This site asks a binder to cover exposed methionine, leucine and isoleucine side chains, spread over a helix and neighboring strands, while accommodating the charged and polar groups around them. The target is the nascent polypeptide-associated complex protein from the TACK group of archaea.

Target sequence: MLKKLSPRELRRMMRRAGIDVEQLEDVEKVEIHLRSNEVIVITEPSVTKMNISGQATFQVVGQQIIREAKEAVEAPVETAPSIPEEDVLLVAQQAGVNSDTARKALEMTGGDLAQAILMLKGR

Starting minibinder, 86 residues: GSEVRRVLRIMRNLLQALASYLADEDDFEEALRAMEAFETHLEENEDDDEEDEEAEELFFRFLLKFKRVVERALEAMKRRREEENQ

Structure prediction before any mutation:
């Protein structure tokens, strides 16, 4: 059977049934952020994506590590740089908010501009 | 060769992961039997050099049953989540 179903023919049959399977190459890690403030981290993962009638599923195999997902990514960030005024202005402009609001977002994210902008834009 | 087996392994893993969400276990078992019928056919005919229309038919039949099971399981997961939010 392997000789009779080439990879190309296999893919065509699967797509005819509404199924597409793809191996994701060069995935560094997978992080699953739980509401319980935990992060499941899977390192050097093998990730396979399967699309079935427009719905994607992912199979992940690799070494699992569980850590706290707090804004405690900021724990080394207690050393976070002080918030420069130019960063406050940038966030305010990009998110469309006033400087006080932008500063508070930057304080909450430990100085992370991208995360502050995302938080202010409604996630 | 190995591509077919890899795909079947991935599909079997998904079926097993979704088993607890299936109200109708008959659909799950039926898909598994269809996969096993295809696998058995391949083993019994591995030395055959000709095109194997039966292998293609068995595989496609399995794919349709597999898709149905996954769709039903995902719908059940969505419904269960909505009930928990009420």
């Amino acid at each position: 059977m392997l000789k009779k179903l080439s990879p190309r023919e296999l893919r065509r049959m699967m797509r005819r049934a509404g199924i597409d399977v793809e191996q994701l190459e060069d995935v560094e890690k997978v992080e699953i952020h739980l509401r319980s403030n935990e992060v499941i981290v899977i390192t050097e993962p093998s990730v396979t994506k399967m699309n079935i009638s427009g719905q994607a599923t992912f199979q992940v195999v690799g070494q699992q590590i569980i850590r706290e997902a707090k804004e405690a990514v900021e724990a080394p960030v207690e050393t976070a740089p002080s918030i420069p005024e130019e960063d406050v202005l940038l966030v305010a402009q990009q998110a469309g908010v006033n400087s006080d609001t932008a500063r508070k977002a930057l304080e909450m994210t430990g100085g992370d501009l991208a995360q502050a902008i995302l938080m202010l834009k409604g996630r | 060769g190995s591509e077919v087996r890899r795909v079947l392994r991935i599909m079997r893993n998904l079926l097993q992961a979704l088993a607890s969400y299936l109200a109708d276990e008959d659909d799950f078992e039926e898909a598994l039997r269809a996969m096993e019928a295809f696998e058995t056919h391949l083993e019994e005919n591995e030395d055959d050099d000709e095109e194997d229309e039966e292998a293609e038919e068995l595989f496609f039949r399995f794919l349709l049953k597999f898709k149905r099971v996954v769709e039903r399981a995902l719908e059940a997961m969505k419904r269960r989540r909505e009930e928990e939010n009420q």

The binder meets the target mainly through its first and third helices. Helix 1 runs from target Leu10 toward strand residues Thr48, Met50 and Gln59, while helix 3 runs from target Met13 past Ala17 and Ile19 to Ile52 and Gln55. All structures and effects on binding are computational predictions, not measurements. Each mutant alters the binder and is built on, and compared with, the baseline, meaning the best design so far.

## Mutant 1: R6W

Against the starting design, R6W is predicted to give a better binder. Arg6 on binder helix 1 only grazes target Gln23 and Thr48, whereas tryptophan rests on Val21 and Thr48. Its broad ring probably covers this strand surface better than a flexible, charged chain. R6W enters the baseline.

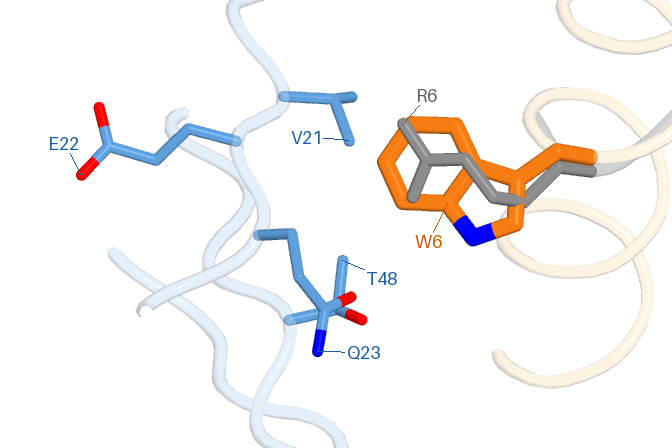
R6W, with the old side chain in gray, the new one in orange, and target Val21, Glu22, Gln23 and Thr48 in blue. These views use one predicted model apiece and draw its polar contacts as dashes; some don't hold up in repeat predictions, and the text doesn't count them.

## Mutant 2: E3F and K67R

The E3F, K67R mutant is classified as affinity-enhancing in the prediction. On binder helix 1, Phe3 trades a salt bridge with target Arg11 for packing against it, and still touches Pro7 and Leu10. On binder helix 3, Arg67 keeps lysine's hydrogen bond to the target Ala17 backbone and its contact with Ile52, and also packs against Ala17. Either mutation could supply the gain, and both are carried forward.

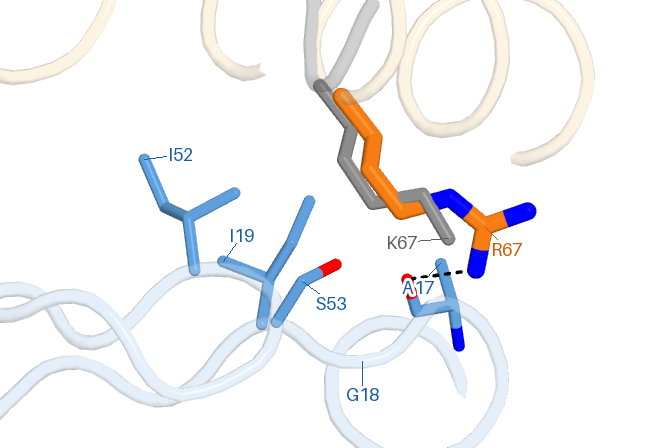
K67R beside target Ala17, Ile19 and Ile52.

## Mutant 3: I10L and E51A

The expected effect of I10L with E51A is that binding gets neither stronger nor weaker. Leu10 on binder helix 1 keeps isoleucine's contacts with target Thr48 and Gln59 but loses Met50. Binder loop position 51 has no lasting contact in either form. The baseline stands.

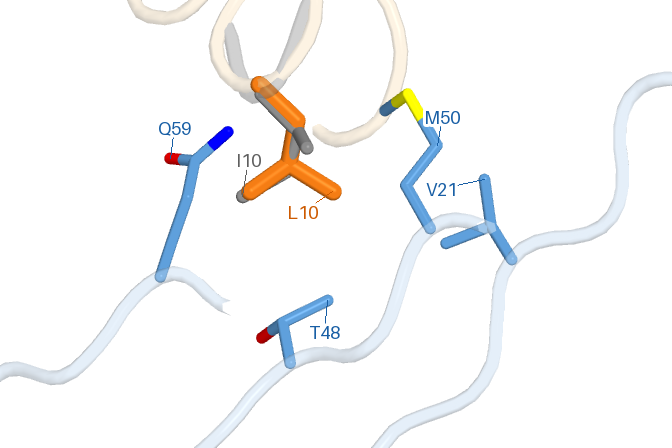
I10L among target Val21, Thr48, Met50 and Gln59.

## Mutant 4: L42R

Compared with the baseline, L42R is predicted to leave binding unchanged. Neither side chain at this helix 2 position holds a contact with the target. Backbone hydrogen bonds appear between binder Asn45 and Asp48 and target Lys4, without evident benefit. The mutation is dropped.

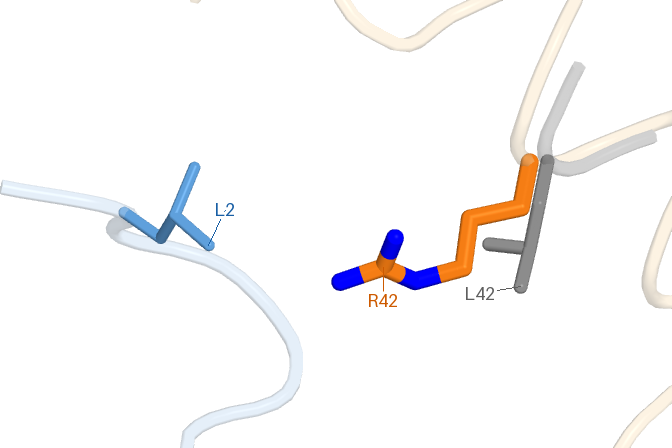
L42R with target Leu2.

## Mutant 5: D49Y and R67W

For D49Y with R67W, the computed classification is strongly affinity-reducing. In the baseline, binder loop residue Asp49 forms a salt bridge with target Lys3, and binder Arg67 hydrogen-bonds to the target Ala17 backbone. The mutant cannot be placed reliably, so its contacts are unknown and the damage cannot be assigned to either mutation. Neither is kept.

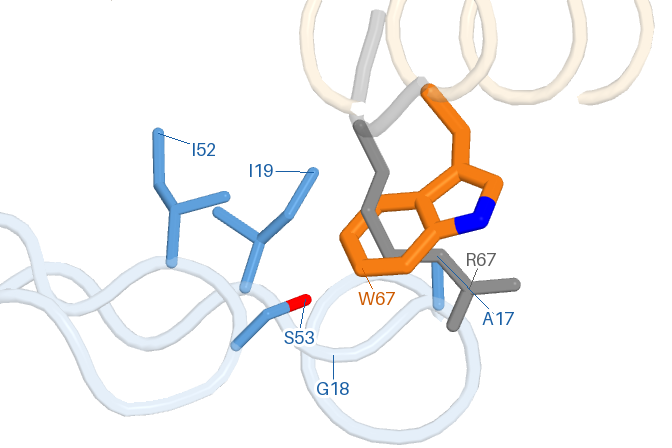
R67W with target Ala17, Ile19 and Ile52.

## Mutant 6: F60M and L63K

With F60M and L63K, binding is expected to get much weaker. On binder helix 3, Phe60 lies against target Arg16, and binder Leu63 nestles among target Met13, Met14, Ala17 and Ile19. No dependable bound arrangement emerges for the mutant. Putting a charge into that nonpolar cluster is a plausible cause, although F60M may contribute. Both are discarded.

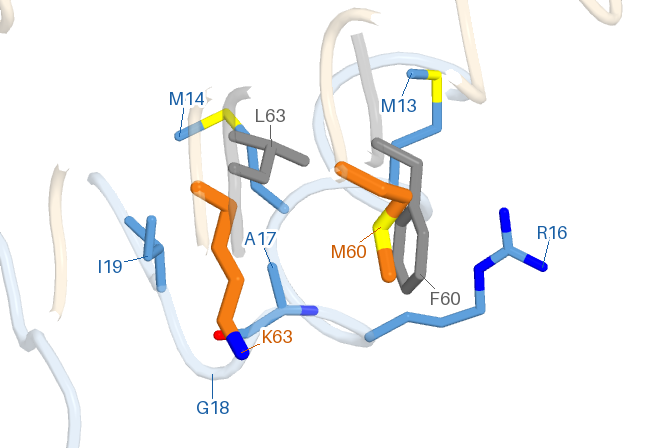
L63K and F60M with target Met13, Met14, Arg16, Ala17 and Ile19.

## Mutant 7: L63Y

Against the baseline, L63Y is predicted to make a far poorer binder. Tyrosine gains a hydrogen bond to the target Ala17 backbone and still touches Ala17 and Ile19, but loses Met13 and Met14. Binder Arg67 also loses its own bond to that backbone. The ring apparently cannot sit where leucine does, and the new polar contact does not compensate. Leucine stays.

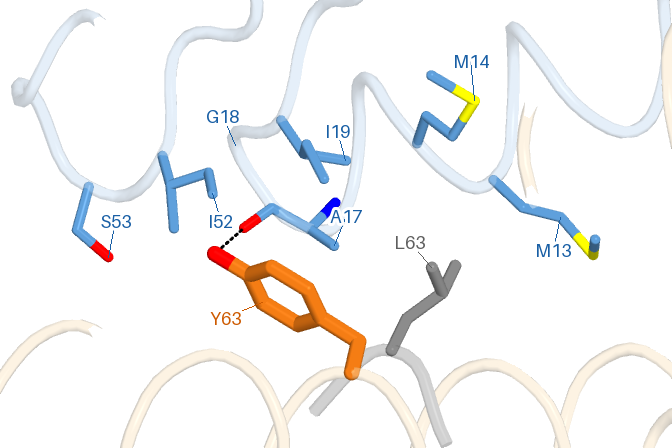
L63Y among target Met13, Met14, Ala17 and Ile19.

## Mutant 8: E71L and M77A

The E71L, M77A mutant is computed to be affinity-enhancing. On binder helix 3, Glu71 hydrogen-bonds to target Ser53; leucine gives up that bond but packs across Ile52, Ser53 and Gln55. Binder position 77 makes no persistent contact before or after. The wider packing is the likelier explanation, though it is not tested alone. Both mutations join the baseline.

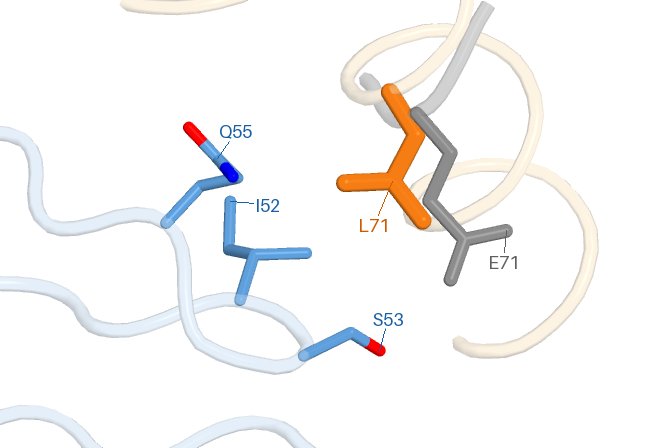
E71L beside target Ile52, Ser53 and Gln55.

## Mutant 9: F59W and V70P

The predicted effect of F59W with V70P, both on helix 3, is weaker binding. Binder Trp59 retains phenylalanine's contacts with target Leu10, Met13 and Met14 and adds a hydrogen bond to the Leu10 backbone. Binder Pro70 touches target Ile52, as valine does, though binder Arg67 loses that contact. Proline may strain the helix, or the larger ring may shift it. The pair is rejected.

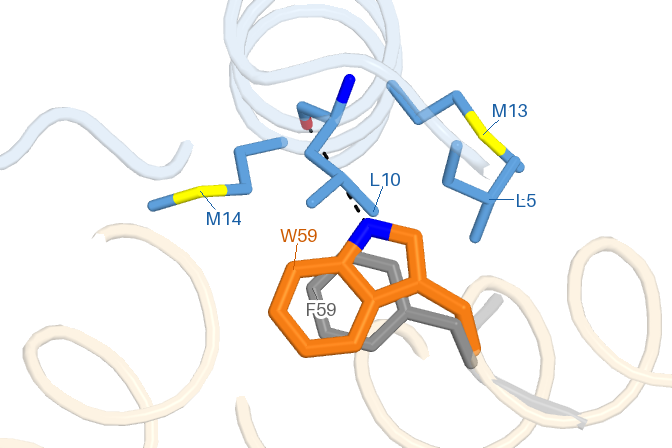
F59W with target Leu5, Leu10, Met13 and Met14.

## Mutant 10: A55L and L64F

Relative to the baseline, A55L with L64F is predicted to bind about equally well. On binder helix 3, position 55 only brushes target Leu5 with either side chain. Binder Phe64 firms up a marginal contact with target Ala17, but binder Phe60 loses its own, so the two may simply trade places. Neither mutation is retained.

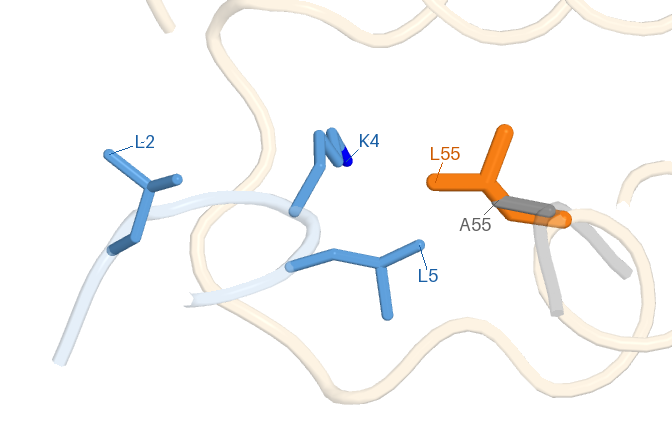
A55L near target Leu2, Lys4 and Leu5.

## Mutant 11: F60K

The modelled classification of F60K is affinity-neutral. Phenylalanine at this helix 3 position lies on target Arg16 and Ala17, while lysine leans on Met13 instead. The ring seems dispensable, which points further toward L63K as the trouble in mutant 6. The baseline keeps phenylalanine.

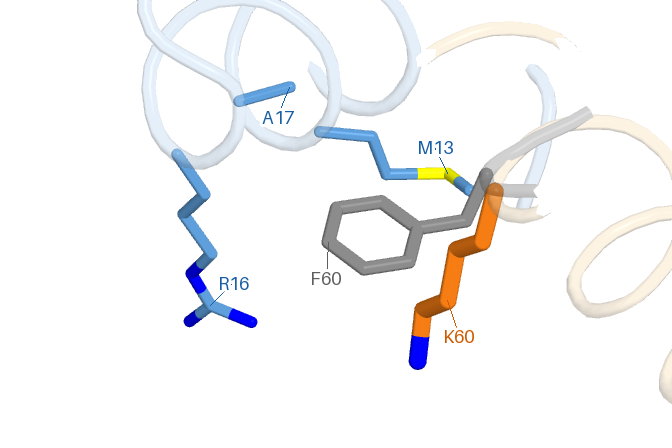
F60K beside target Met13, Arg16 and Ala17.

## Mutant 12: E56I and L63W

E56I with L63W is expected to weaken binding greatly. On binder helix 3, Ile56 removes a negative charge near target Glu9 and keeps contact with Met13, but loses Leu5. Binder Trp63 hydrogen-bonds to the target Ala17 backbone and abandons Met13 and Met14. The resemblance to L63Y suggests that another oversized ring is the main problem. Both mutations are dropped.

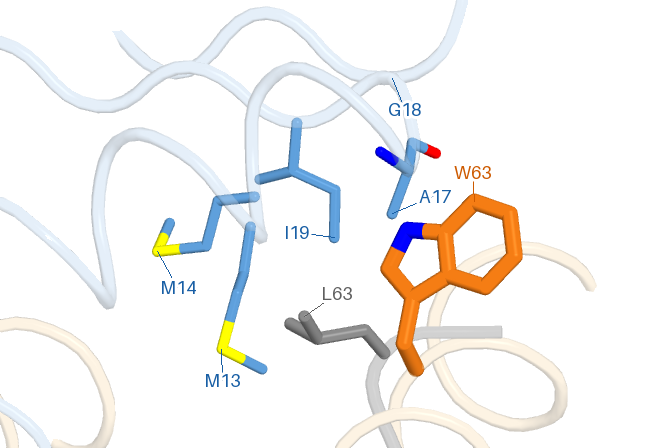
L63W among target Met13, Met14, Ala17 and Ile19.

## Mutant 13: L63A and F66N

Against the baseline, L63A with F66N is predicted to leave a much poorer binder. Binder Ala63 no longer reaches target Met13 or Met14 and only skims Ala17 and Ile19. One turn along helix 3, binder Phe66 covers target Ile19, Met50 and Ile52, whereas asparagine holds no contact. Both mutations strip away nonpolar packing, so they may share the cost. Neither is kept.

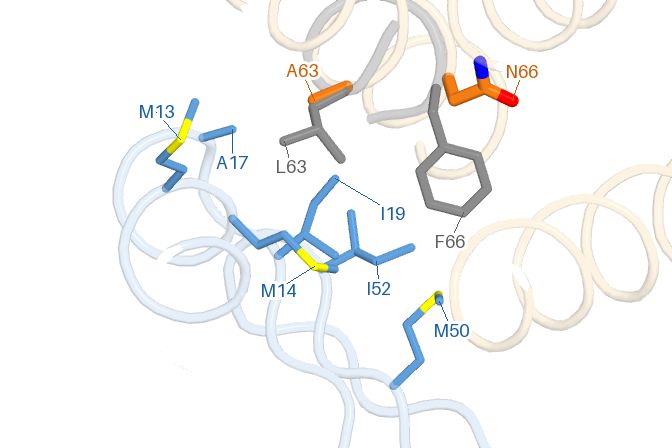
L63A and F66N with target Met13, Met14, Ala17, Ile19, Met50 and Ile52.

## Mutant 14: E50N and A55M

The E50N, A55M mutant is predicted to be affinity-neutral. Binder loop position 50 remains in glancing contact with target Lys4. Binder Met55 packs against target Lys4 and Leu5, where alanine scarcely reaches Leu5. Covering this terminal loop appears to add little, and the baseline is unchanged.

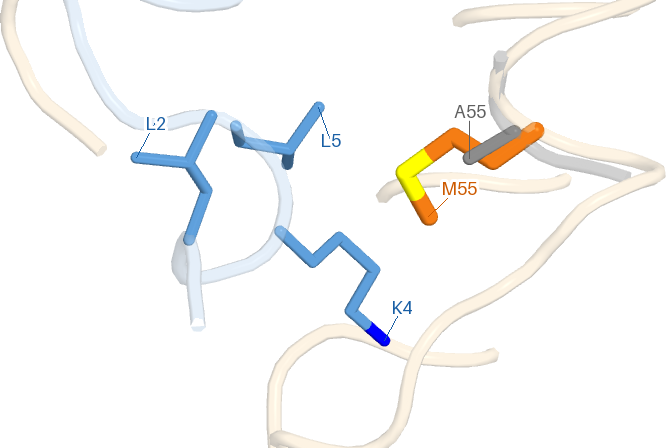
A55M near target Leu2, Lys4 and Leu5.

## Mutant 15: N13Q and F66L

The expected effect of N13Q with F66L is much weaker binding. Gln13 on binder helix 1 preserves the hydrogen bond to target Gln59 and adds packing there. Binder Leu66 loses target Met50 and Ile52 and hardly reaches Ile19, while binder Ile10 and Met11 also lose Met50. Leucine seems too small to replace the ring. The pair is set aside.

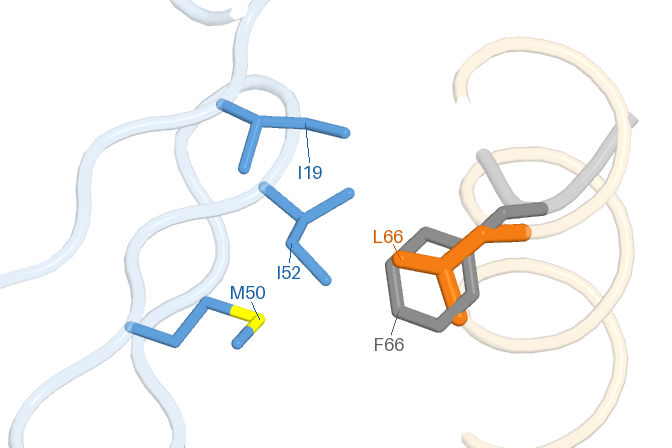
F66L facing target Ile19, Met50 and Ile52.

## Mutant 16: E56D and F66L

Compared with the baseline, E56D with F66L is predicted to give a far poorer binder. Binder Asp56 keeps target Met13 but no longer lies near Leu5 or Glu9. Binder Leu66 again only grazes target Ile19, and binder Met11 loses that residue. Two large losses with different partner mutations implicate F66L, though it is never tested alone. The baseline holds.

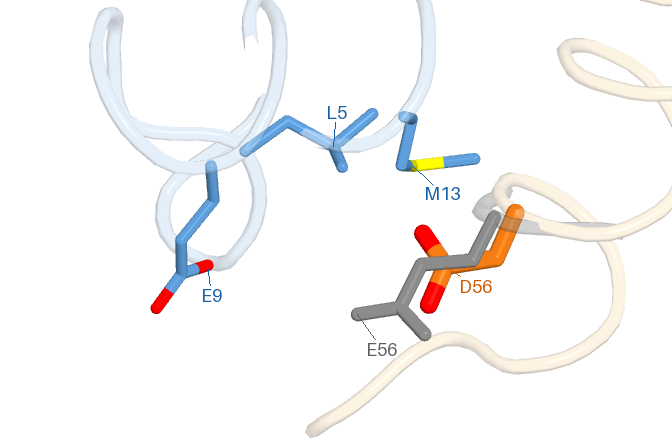
E56D with target Leu5, Glu9 and Met13.

## Mutant 17: A23D

For A23D, the computed classification is affinity-neutral. This binder loop position has no sustained contact as alanine or aspartate, so the added charge probably sits in solvent. It is not adopted.

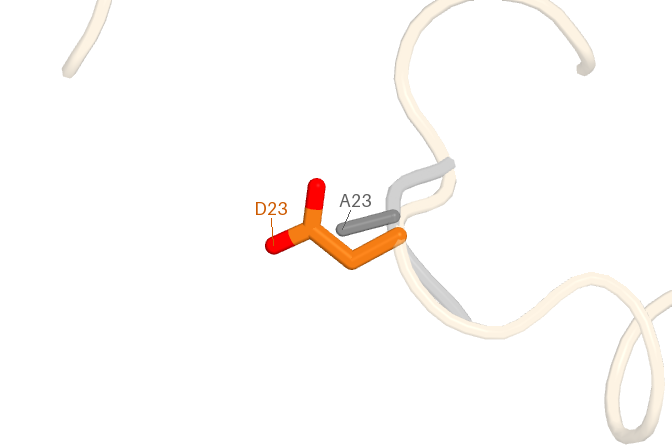
A23D, with no target residue close enough to draw.

## Mutant 18: D48A and L64F

With D48A and L64F, binding is expected to get neither stronger nor weaker. Binder loop residue Asp48 has no stable contact, and alanine merely brushes target Leu2 and Lys4. Binder Phe64 again replaces binder Phe60 against target Ala17, apparently an even exchange. Neither mutation is carried forward.

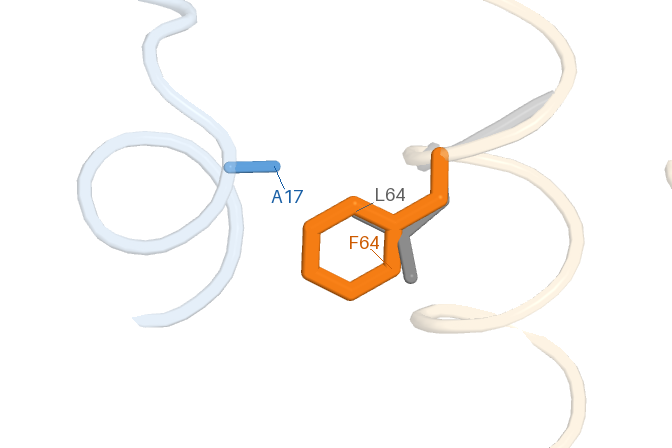
L64F beside target Ala17.

## What the target asks of a binder

The best design is mutant 8, which carries E3F, R6W, K67R, E71L and M77A. It has a confidently modelled interface and is predicted to bind far better than the start.

Final sequence: GSFVRWVLRIMRNLLQALASYLADEDDFEEALRAMEAFETHLEENEDDDEEDEEAEELFFRFLLKFRRVVLRALEAAKRRREEENQ

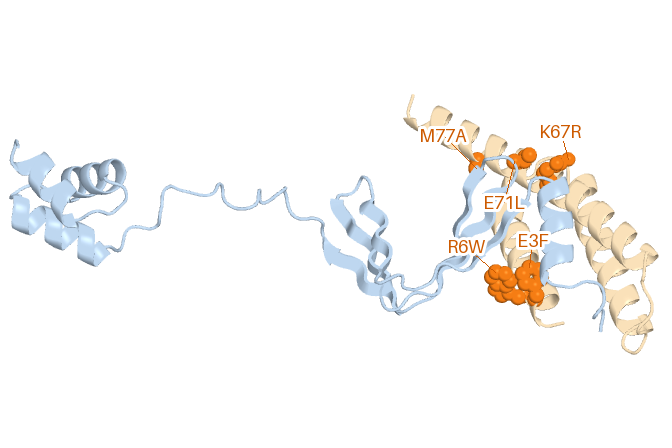
The final complex, with the target pale blue, the binder pale orange, and side chains that differ from the start as orange spheres.

The predictions favor a closely fitted nonpolar center on binder helix 3. Position 63 suits leucine, which reaches target Met13, Met14, Ala17 and Ile19 together, and position 66 suits phenylalanine, which spans target Ile19, Met50 and Ile52. Every mutant that changes either is predicted to bind far more weakly. Binder Phe59 and Val70 flank this center and are best retained.

Around them, the predictions favor broader packing: tryptophan at binder position 6 and, on the evidence of paired mutations, phenylalanine at 3, leucine at 71 and an arginine at 67 that hydrogen-bonds to the target backbone. Binder positions 55, 60 and 64 tolerate change without evident gain.

They argue against charged, very small or aromatic side chains at binder position 63 and smaller ones at 66. Less certainly, they disfavor tryptophan at 59 or 67, tyrosine at 49 and proline within helix 3. At the center of this site, an added hydrogen bond is not predicted to repay lost nonpolar packing.